Engineer: The target is a bacterial blue (type 1) copper domain-containing protein, and the binder is a 64-residue minibinder.

Target sequence: MIMKKRSLLFGLSLMTAVSPVSLLAGPGHDEHSEGFFTRIKNAVFESYGEQLPFGRVGKSSEASKKVAIELNDQFRFSPEVIPVAVGETLQLDFKNTGQMRHEWVIGTPFEISEHLELMRRFPDMEHDEPHNVHVDPGQSRTLVWQFNREGRFEYACLLPGHYEAGMRGFAEVK

Starting binder: MFTVDELLDIFEEAYKEFKKKFGSPRASYRAFLYIYRIMKAQGFSEEETSELTKKAKEYLKRNR

Predicted structure:
Amino acid sequence: MIMKKRSLLFGLSLMTAVSPVSLLAGPGHDEHSEGFFTRIKNAVFESYGEQLPFGRVGKSSEASKKVAIELNDQFRFSPEVIPVAVGETLQLDFKNTGQMRHEWVIGTPFEISEHLELMRRFPDMEHDEPHNVHVDPGQSRTLVWQFNREGRFEYACLLPGHYEAGMRGFAEVK
Amino acid sequence: MFTVDELLDIFEEAYKEFKKKFGSPRASYRAFLYIYRIMKAQGFSEEETSELTKKAKEYLKRNR
């Protein structure tokens, strides 16, 4: 009998879900629904993303500057370090100058290590999180990010072998 | 210790909750991450990981 383990499943639901009746939350295009005030905030289309330990998707109208980031087949980002003032919103302009697909994923070093292991275990997994950018050969992409948490955050390409080849860098937010 | 079937139940419940909050593509990553942390804490076998991965992918195909 596995009743104790099913109690853990119930606990998960309580910890990660909007608790009682979320009928008011009717999922829209963006399915954020934690509570009454959160639902109102999301319905007004503030466009800030979910707050993560390393920032959130910001508003382009608040971007203080643009930072060009090259991804290349030497398995490098340029620059490899981005100094940021805490609270600053940056427009990050990615350009893949190589012939291989690359990506840019930001997180704490611990979160990057978990994400890397997931990619190794589940290489076909979809992962279109707001802090992940995939850039095909010759493609340009843009991400507006608000760095509203102090820290040293890692960014990396987590495609098989690329991280190990040195395709990583840091955003230093002070 | 959770069996593969129990881990699949946990995956499905986590996916449903994350889908409400974030939508289908974000929900799958977060549900896999949640399960990965449980499996890491209790220990993996390659056979259990493969079986769970297959079943979770089949579930996602039917429930996106």

Where does the binder sit?

Analyst: Mainly its second helix lies against the target's helix around E114 to R121 and the following loop, F122 to E129. This site mixes hydrophobic side chains with many acidic ones. All the structures and binding outcomes here are computed, not measured.

Engineer: What does F2Y do, near the binder's N-terminus?

Analyst: F2 has no lasting target contact, and the variant is expected to bind about as well as the parent sequence. Y2 rests against the target's K4, but the pose moves and the binder's F44 leaves R121. The substitution is not kept.

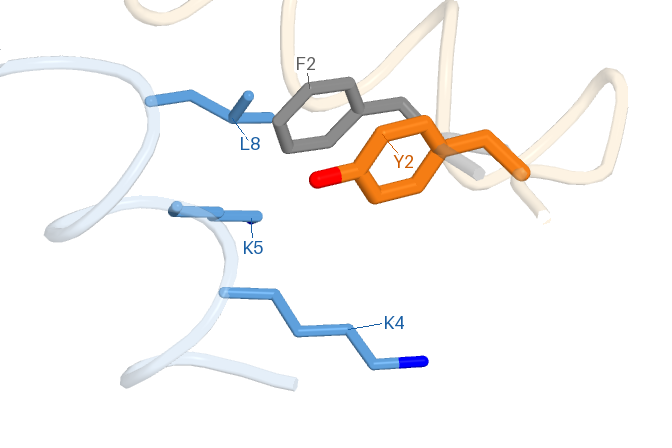
F2Y near target K4, K5 and L8, with the old side chain gray, the new one orange and target residues blue. Only one of the repeated predictions is pictured each time, with dashes for its possible hydrogen bonds; a bond that most other predictions lack is treated as absent in the text.

Engineer: How about F18Y in helix 1, with L33I and R37W in helix 2?

Analyst: F18 makes no regular contact, L33 lies against the target's E114 and L118, and R37 forms a salt bridge with E114. This variant is expected to be a weaker binder, with no reliable placement. Tryptophan cannot supply that salt bridge, though any of the substitutions could be responsible.

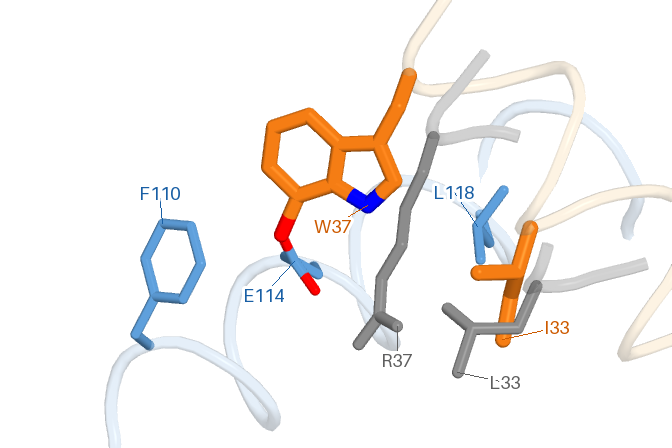
R37W and L33I with target F110, E114 and L118.

Engineer: And F2L, at the free N-terminal position?

Analyst: Predicted binding is essentially unchanged. Like phenylalanine, leucine finds no stable partner, so this position seems to contribute little here.

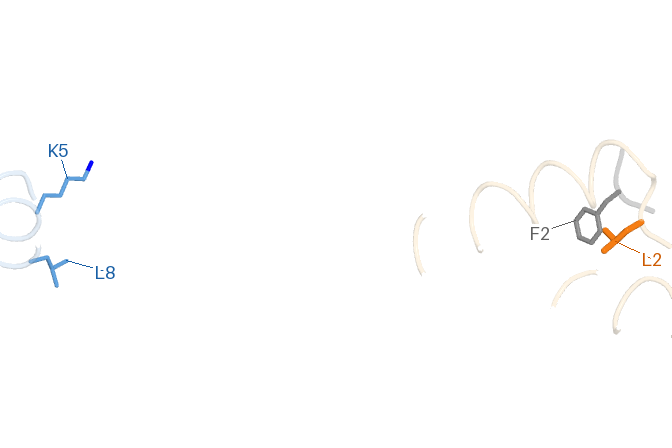
F2L with target K5 and L8.

Engineer: Y36 in helix 2 contacts the target's E117 and L118. What happens with Y36E?

Analyst: A weaker binder is expected, and its position is uncertain. Glutamate probably removes cover from L118 while placing a negative charge near E114 and E117.

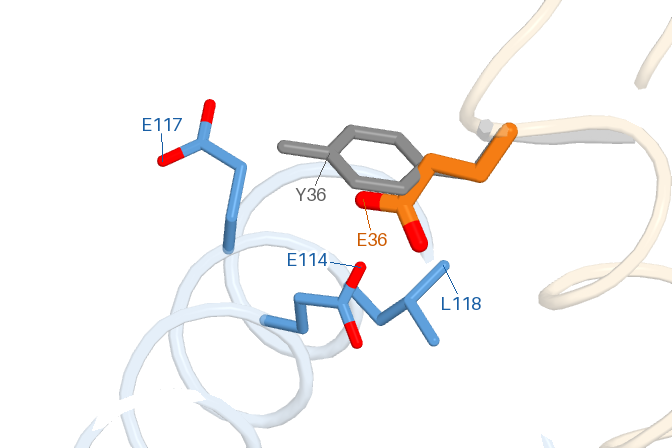
Y36E, laid onto the parent's pose, with target E114, E117 and L118.

Engineer: What about F22L in helix 1, plus R26K and Y29Q in helix 2?

Analyst: F22 touches the target's E50, R26 touches E129, and Y29 nestles among H115, L118, M125, H127 and E129. The variant is expected to be a weaker binder and has no dependable pose. Losing the ring at 29 is a plausible cause, but it isn't isolated.

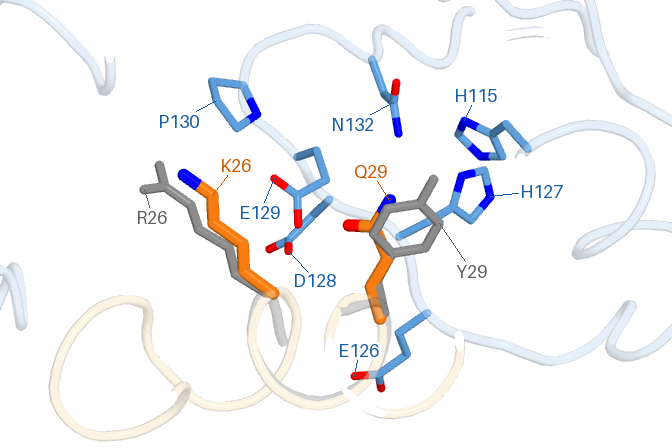
Y29Q and R26K, laid onto the parent's pose, with target H115 and E126 to P130.

Engineer: S28 in helix 2 just grazes the target's E126. Does S28T matter?

Analyst: Binding is expected to stay much the same. Threonine brushes M125 and E126, and the binder's R26 reaches D128, but the extra methyl group apparently buries little.

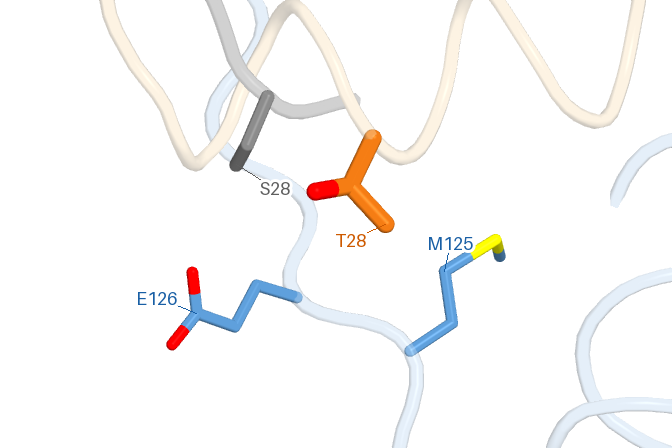
S28T with target M125 and E126.

Engineer: What if F22Y adds a hydroxyl to the ring against the target's E50?

Analyst: The variant is expected to be a comparable binder. Y22 only skims E50, while the binder's Y36 replaces F44 against R121, perhaps an even trade.

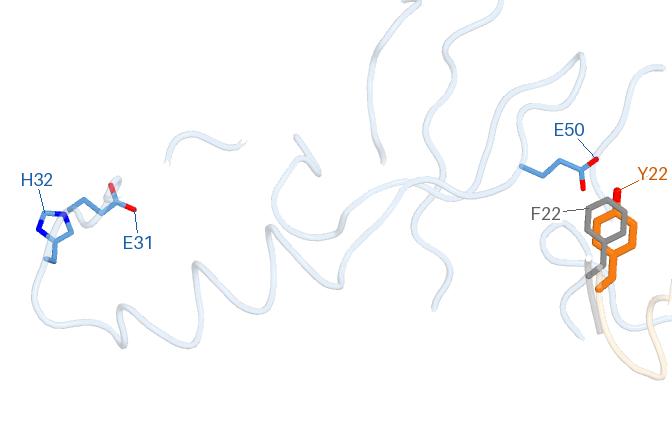
F22Y with target E31, H32 and E50.

Engineer: And R26K alone, where arginine meets the target's E129?

Analyst: No real change in binding is predicted. Lysine keeps the charge and lies against D128 instead. Helix 1 gains contacts with the target's V44 and F45, while the binder's R30 loses its bridge to E50. Either basic residue seems acceptable here.

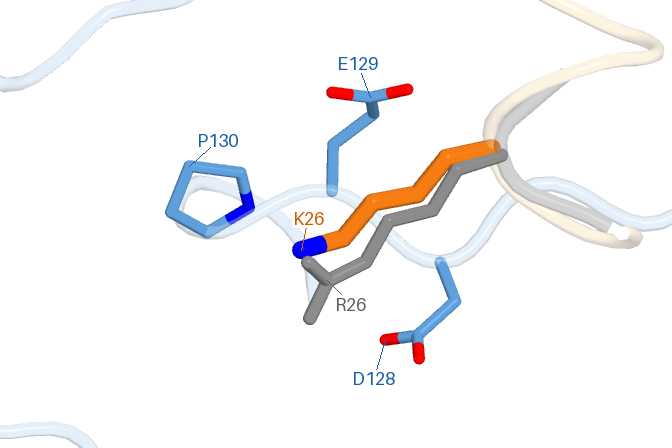
R26K, with the old binder laid onto the new pose, near target D128, E129 and P130.

Engineer: F44, in the loop after helix 2, leans on the target's R121. What does F44W give?

Analyst: A similar binder is expected. The larger ring meets the same arginine and finds nothing more. The starting design remains the parent sequence.

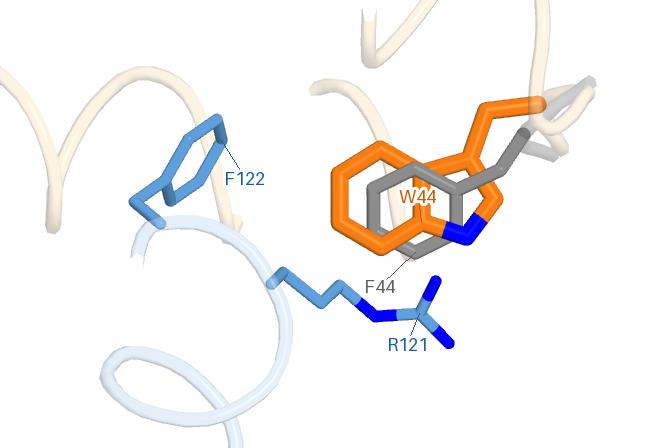
F44W, with the old binder laid onto the new pose, near target R121 and F122.

Engineer: P25, just before helix 2, rests on the target's D128. What about P25K?

Analyst: This variant is expected to be a stronger binder and becomes the parent sequence. K25 only brushes E126, H127 and D128, but the pose adjusts: the binder's R37 lies closer against E114, and K57 trades its D124 salt bridge for contact with F122. Positive charge may suit this acidic loop, or removing proline may free the backbone.

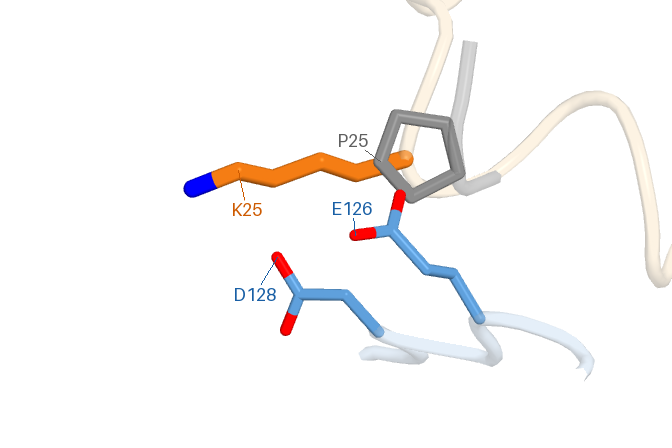
P25K, with the old binder laid onto the new pose, near target E126 and D128.

Engineer: How do Y29I and F32Y in helix 2 fare with K57M in helix 3?

Analyst: Y29 fills the pocket around the target's H115, L118 and M125, F32 covers F122 and M125, and K57 touches F122. The variant is expected to be a much weaker binder, with no convincing pose. Isoleucine may underfill the pocket, and a hydroxyl may suit the hydrophobic patch poorly, but the effects can't be separated.

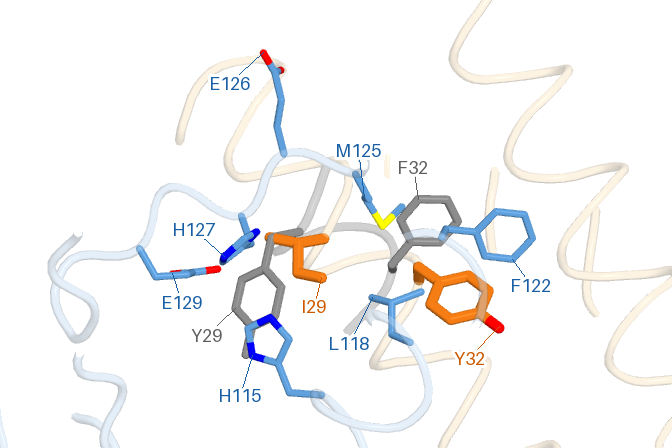
Y29I and F32Y with target H115, L118, F122, M125 and H127.

Engineer: And E17L and F22R in helix 1, with I38V in helix 2?

Analyst: E17 and I38 lightly touch the target's K41 and I40, respectively, and F22 now sits against F45. The expectation is a weaker binder, without a settled pose. Losing the aromatic pairing with F45 or the acid near K41 could contribute.

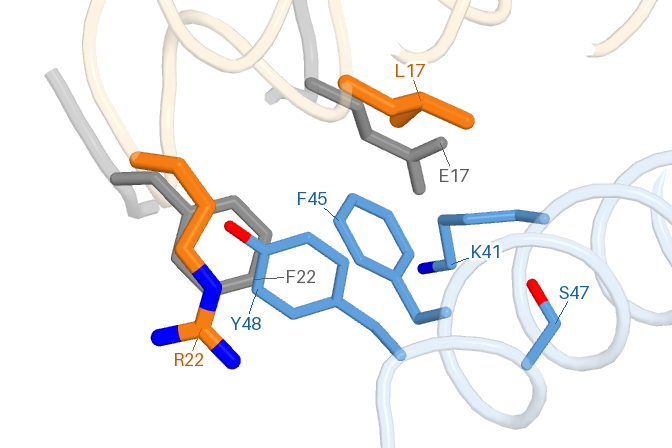
E17L and F22R with target K41, F45, S47 and Y48.

Engineer: What about E17D, Y36F and R37Q together?

Analyst: E17 skims the target's K41, Y36 covers E114, E117 and L118, and R37 pairs with E114. This is expected to be a weaker binder. Yet D17 forms a salt bridge with K41, F36 extends to R121 and F122, and Q37 touches I40 and hydrogen-bonds to E114. Losing arginine's charge may matter, although the binder's K40 takes over that bridge, so the contacts don't clearly explain the result.

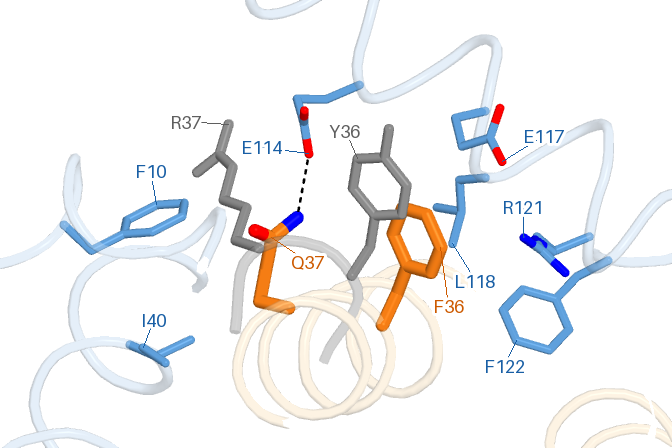
Y36F and R37Q with target I40, E114, E117, L118, R121 and F122.

Engineer: What happens with Y29F and M39E in helix 2, plus A56V in helix 3?

Analyst: Y29 occupies its pocket, while M39 and A56 have no persistent target partners. A stronger binder is expected, and all three substitutions enter the parent sequence. F29 keeps the pocket contacts except E129, E39 replaces the binder's E46 as R121's salt-bridge partner, and V56 reaches F122. Both charge pairing and added hydrophobic contact could help, but this variant can't apportion the credit.

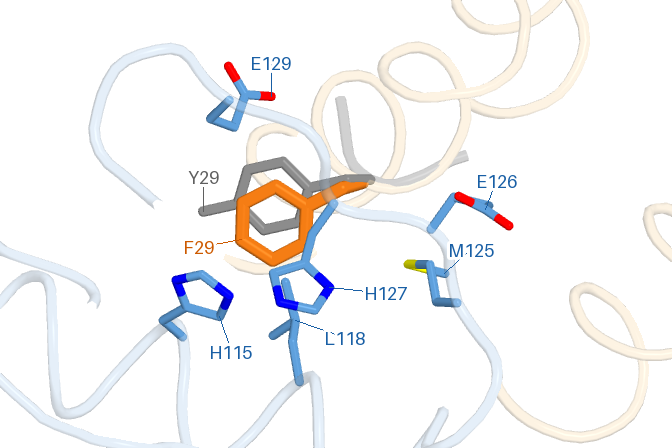
Y29F with target H115, L118, M125, H127 and E129.

Engineer: The C-terminal R64 now has only slight contact with the target's D124. What does R64I do?

Analyst: Expected binding hardly moves. Isoleucine makes no sustained contact, suggesting that this end is dispensable to the interface. The parent sequence keeps R64.

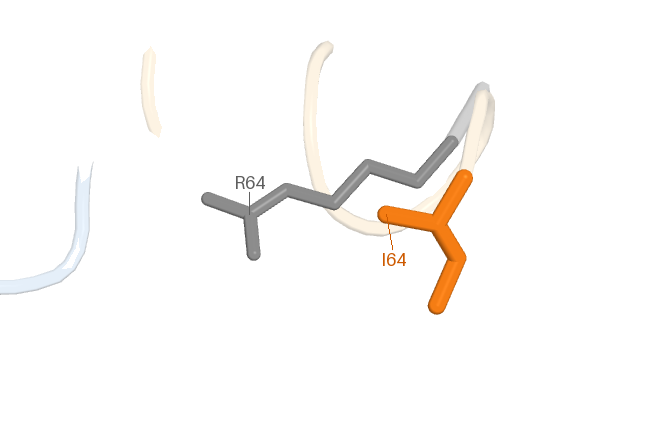
R64I, with the old binder laid onto the new pose and no target residue close enough to draw.

Engineer: How about F32M and E39M, with L60H in helix 3?

Analyst: F32 lies on the target's L118, R121 and F122, E39 pairs with R121, and L60 grazes M125. Together they are expected to give a weaker binder. M32 covers L118, F122 and M125, but M39 and H60 engage nothing steadily. R121 returns to the binder's E46 and loses its hydrogen bond with T53, a rearrangement that may be part of the cost.

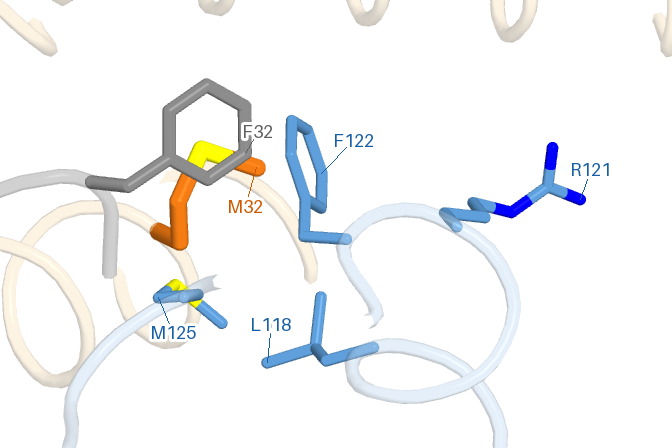
F32M with target L118, R121, F122 and M125.

Engineer: And F32L alone, replacing that same ring?

Analyst: It is expected to be a much stronger binder, and it becomes the parent sequence. L32 fits against the target's L118, F122 and M125. Elsewhere the binder's E17 pairs with K41, R26 reaches P130, and F29 meets Y48. A compact side chain may let the whole binder seat better. Methionine touched the same residues, so either leucine's shape or the substitutions accompanying F32M could explain the difference.

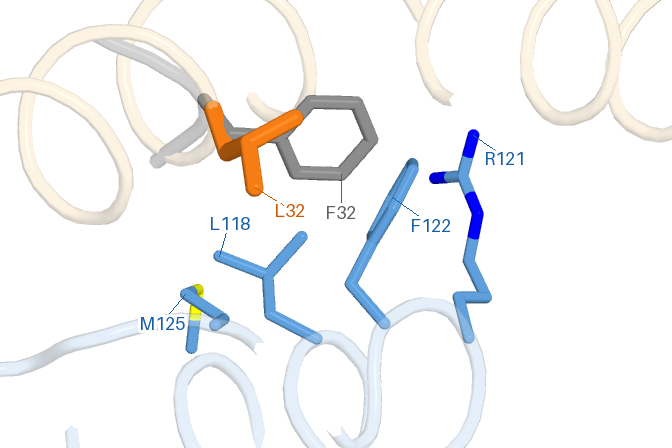
F32L with target L118, R121, F122 and M125.

Engineer: What does E39K do to the position paired with the target's R121?

Analyst: The reversed charge is expected to make a weaker binder. K39 finds a salt bridge with E117, but the pose moves, L32 leaves M125, and K25 loses a backbone hydrogen bond with D128. Pairing with R121 appears to position the helix better, consistent with the variant containing E39M. E39 stays.

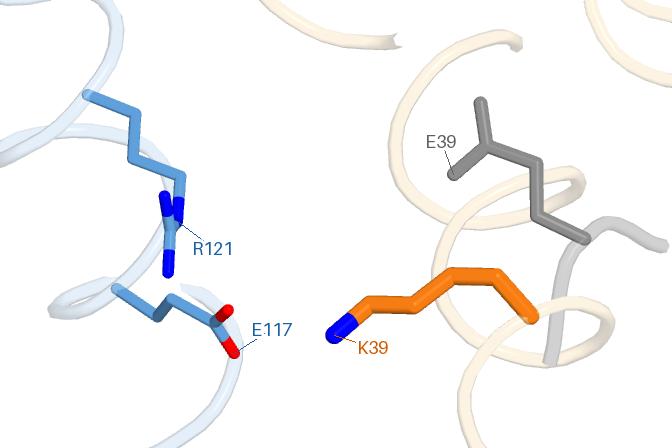
E39K with target E117 and R121.

Engineer: F29 touches the target's Y48, H115, L118, M125, H127 and E129. What about F29L?

Analyst: This variant is expected to be a weaker binder. Leucine retains H115, M125 and H127 but misses the rest, and helix 1 loses contacts with K41 and F45. The pocket probably needs an aromatic ring, which also fits the variants containing glutamine or isoleucine there.

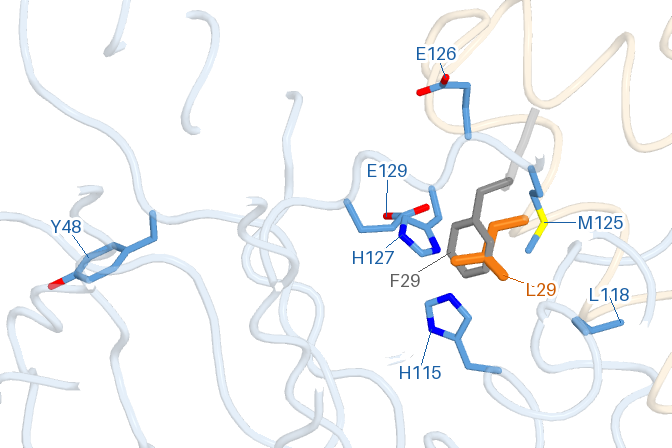
F29L with target Y48, H115, L118, M125, H127 and E129.

Engineer: Which design is best overall?

Analyst: The one carrying P25K, Y29F, F32L, M39E and A56V. It is expected to be a much stronger binder than the starting design, and its interface is predicted with confidence.

Final sequence: MFTVDELLDIFEEAYKEFKKKFGSKRASFRALLYIYRIEKAQGFSEEETSELTKKVKEYLKRNR

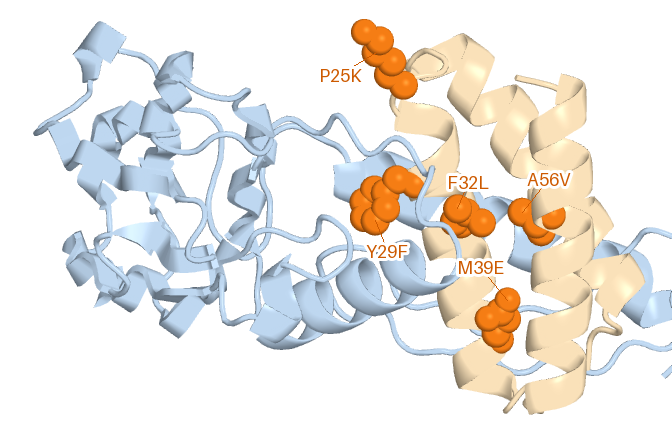
The whole final complex, with the target pale blue, the binder pale orange and side chains that differ from the start as orange spheres.

Engineer: So what does this target want from a binder?

Analyst: The predictions favor a hydrophobic center on helix 2: an aromatic ring at binder position 29, in the pocket by H115 and H127, and leucine at 32, against L118, F122 and M125. The binder's L33 and Y36 also cover L118, while V56 adds contact with F122.

Around that center, they favor matched charges: an acid at 39 for the target's R121, a basic residue at 26 for the acidic loop, and probably arginine at 37 for E114. Lysine is preferred to proline at 25, where the backbone hydrogen-bonds to D128. The binder's F18, F22 and Y34 add packing against the target's I40 to F45 stretch, though their individual value is less clear.

The predictions argue against a nonaromatic residue at 29, an acid at 36 and a positive charge at 39. The substitutions tried at the binder's ends and at position 44 make little predicted difference.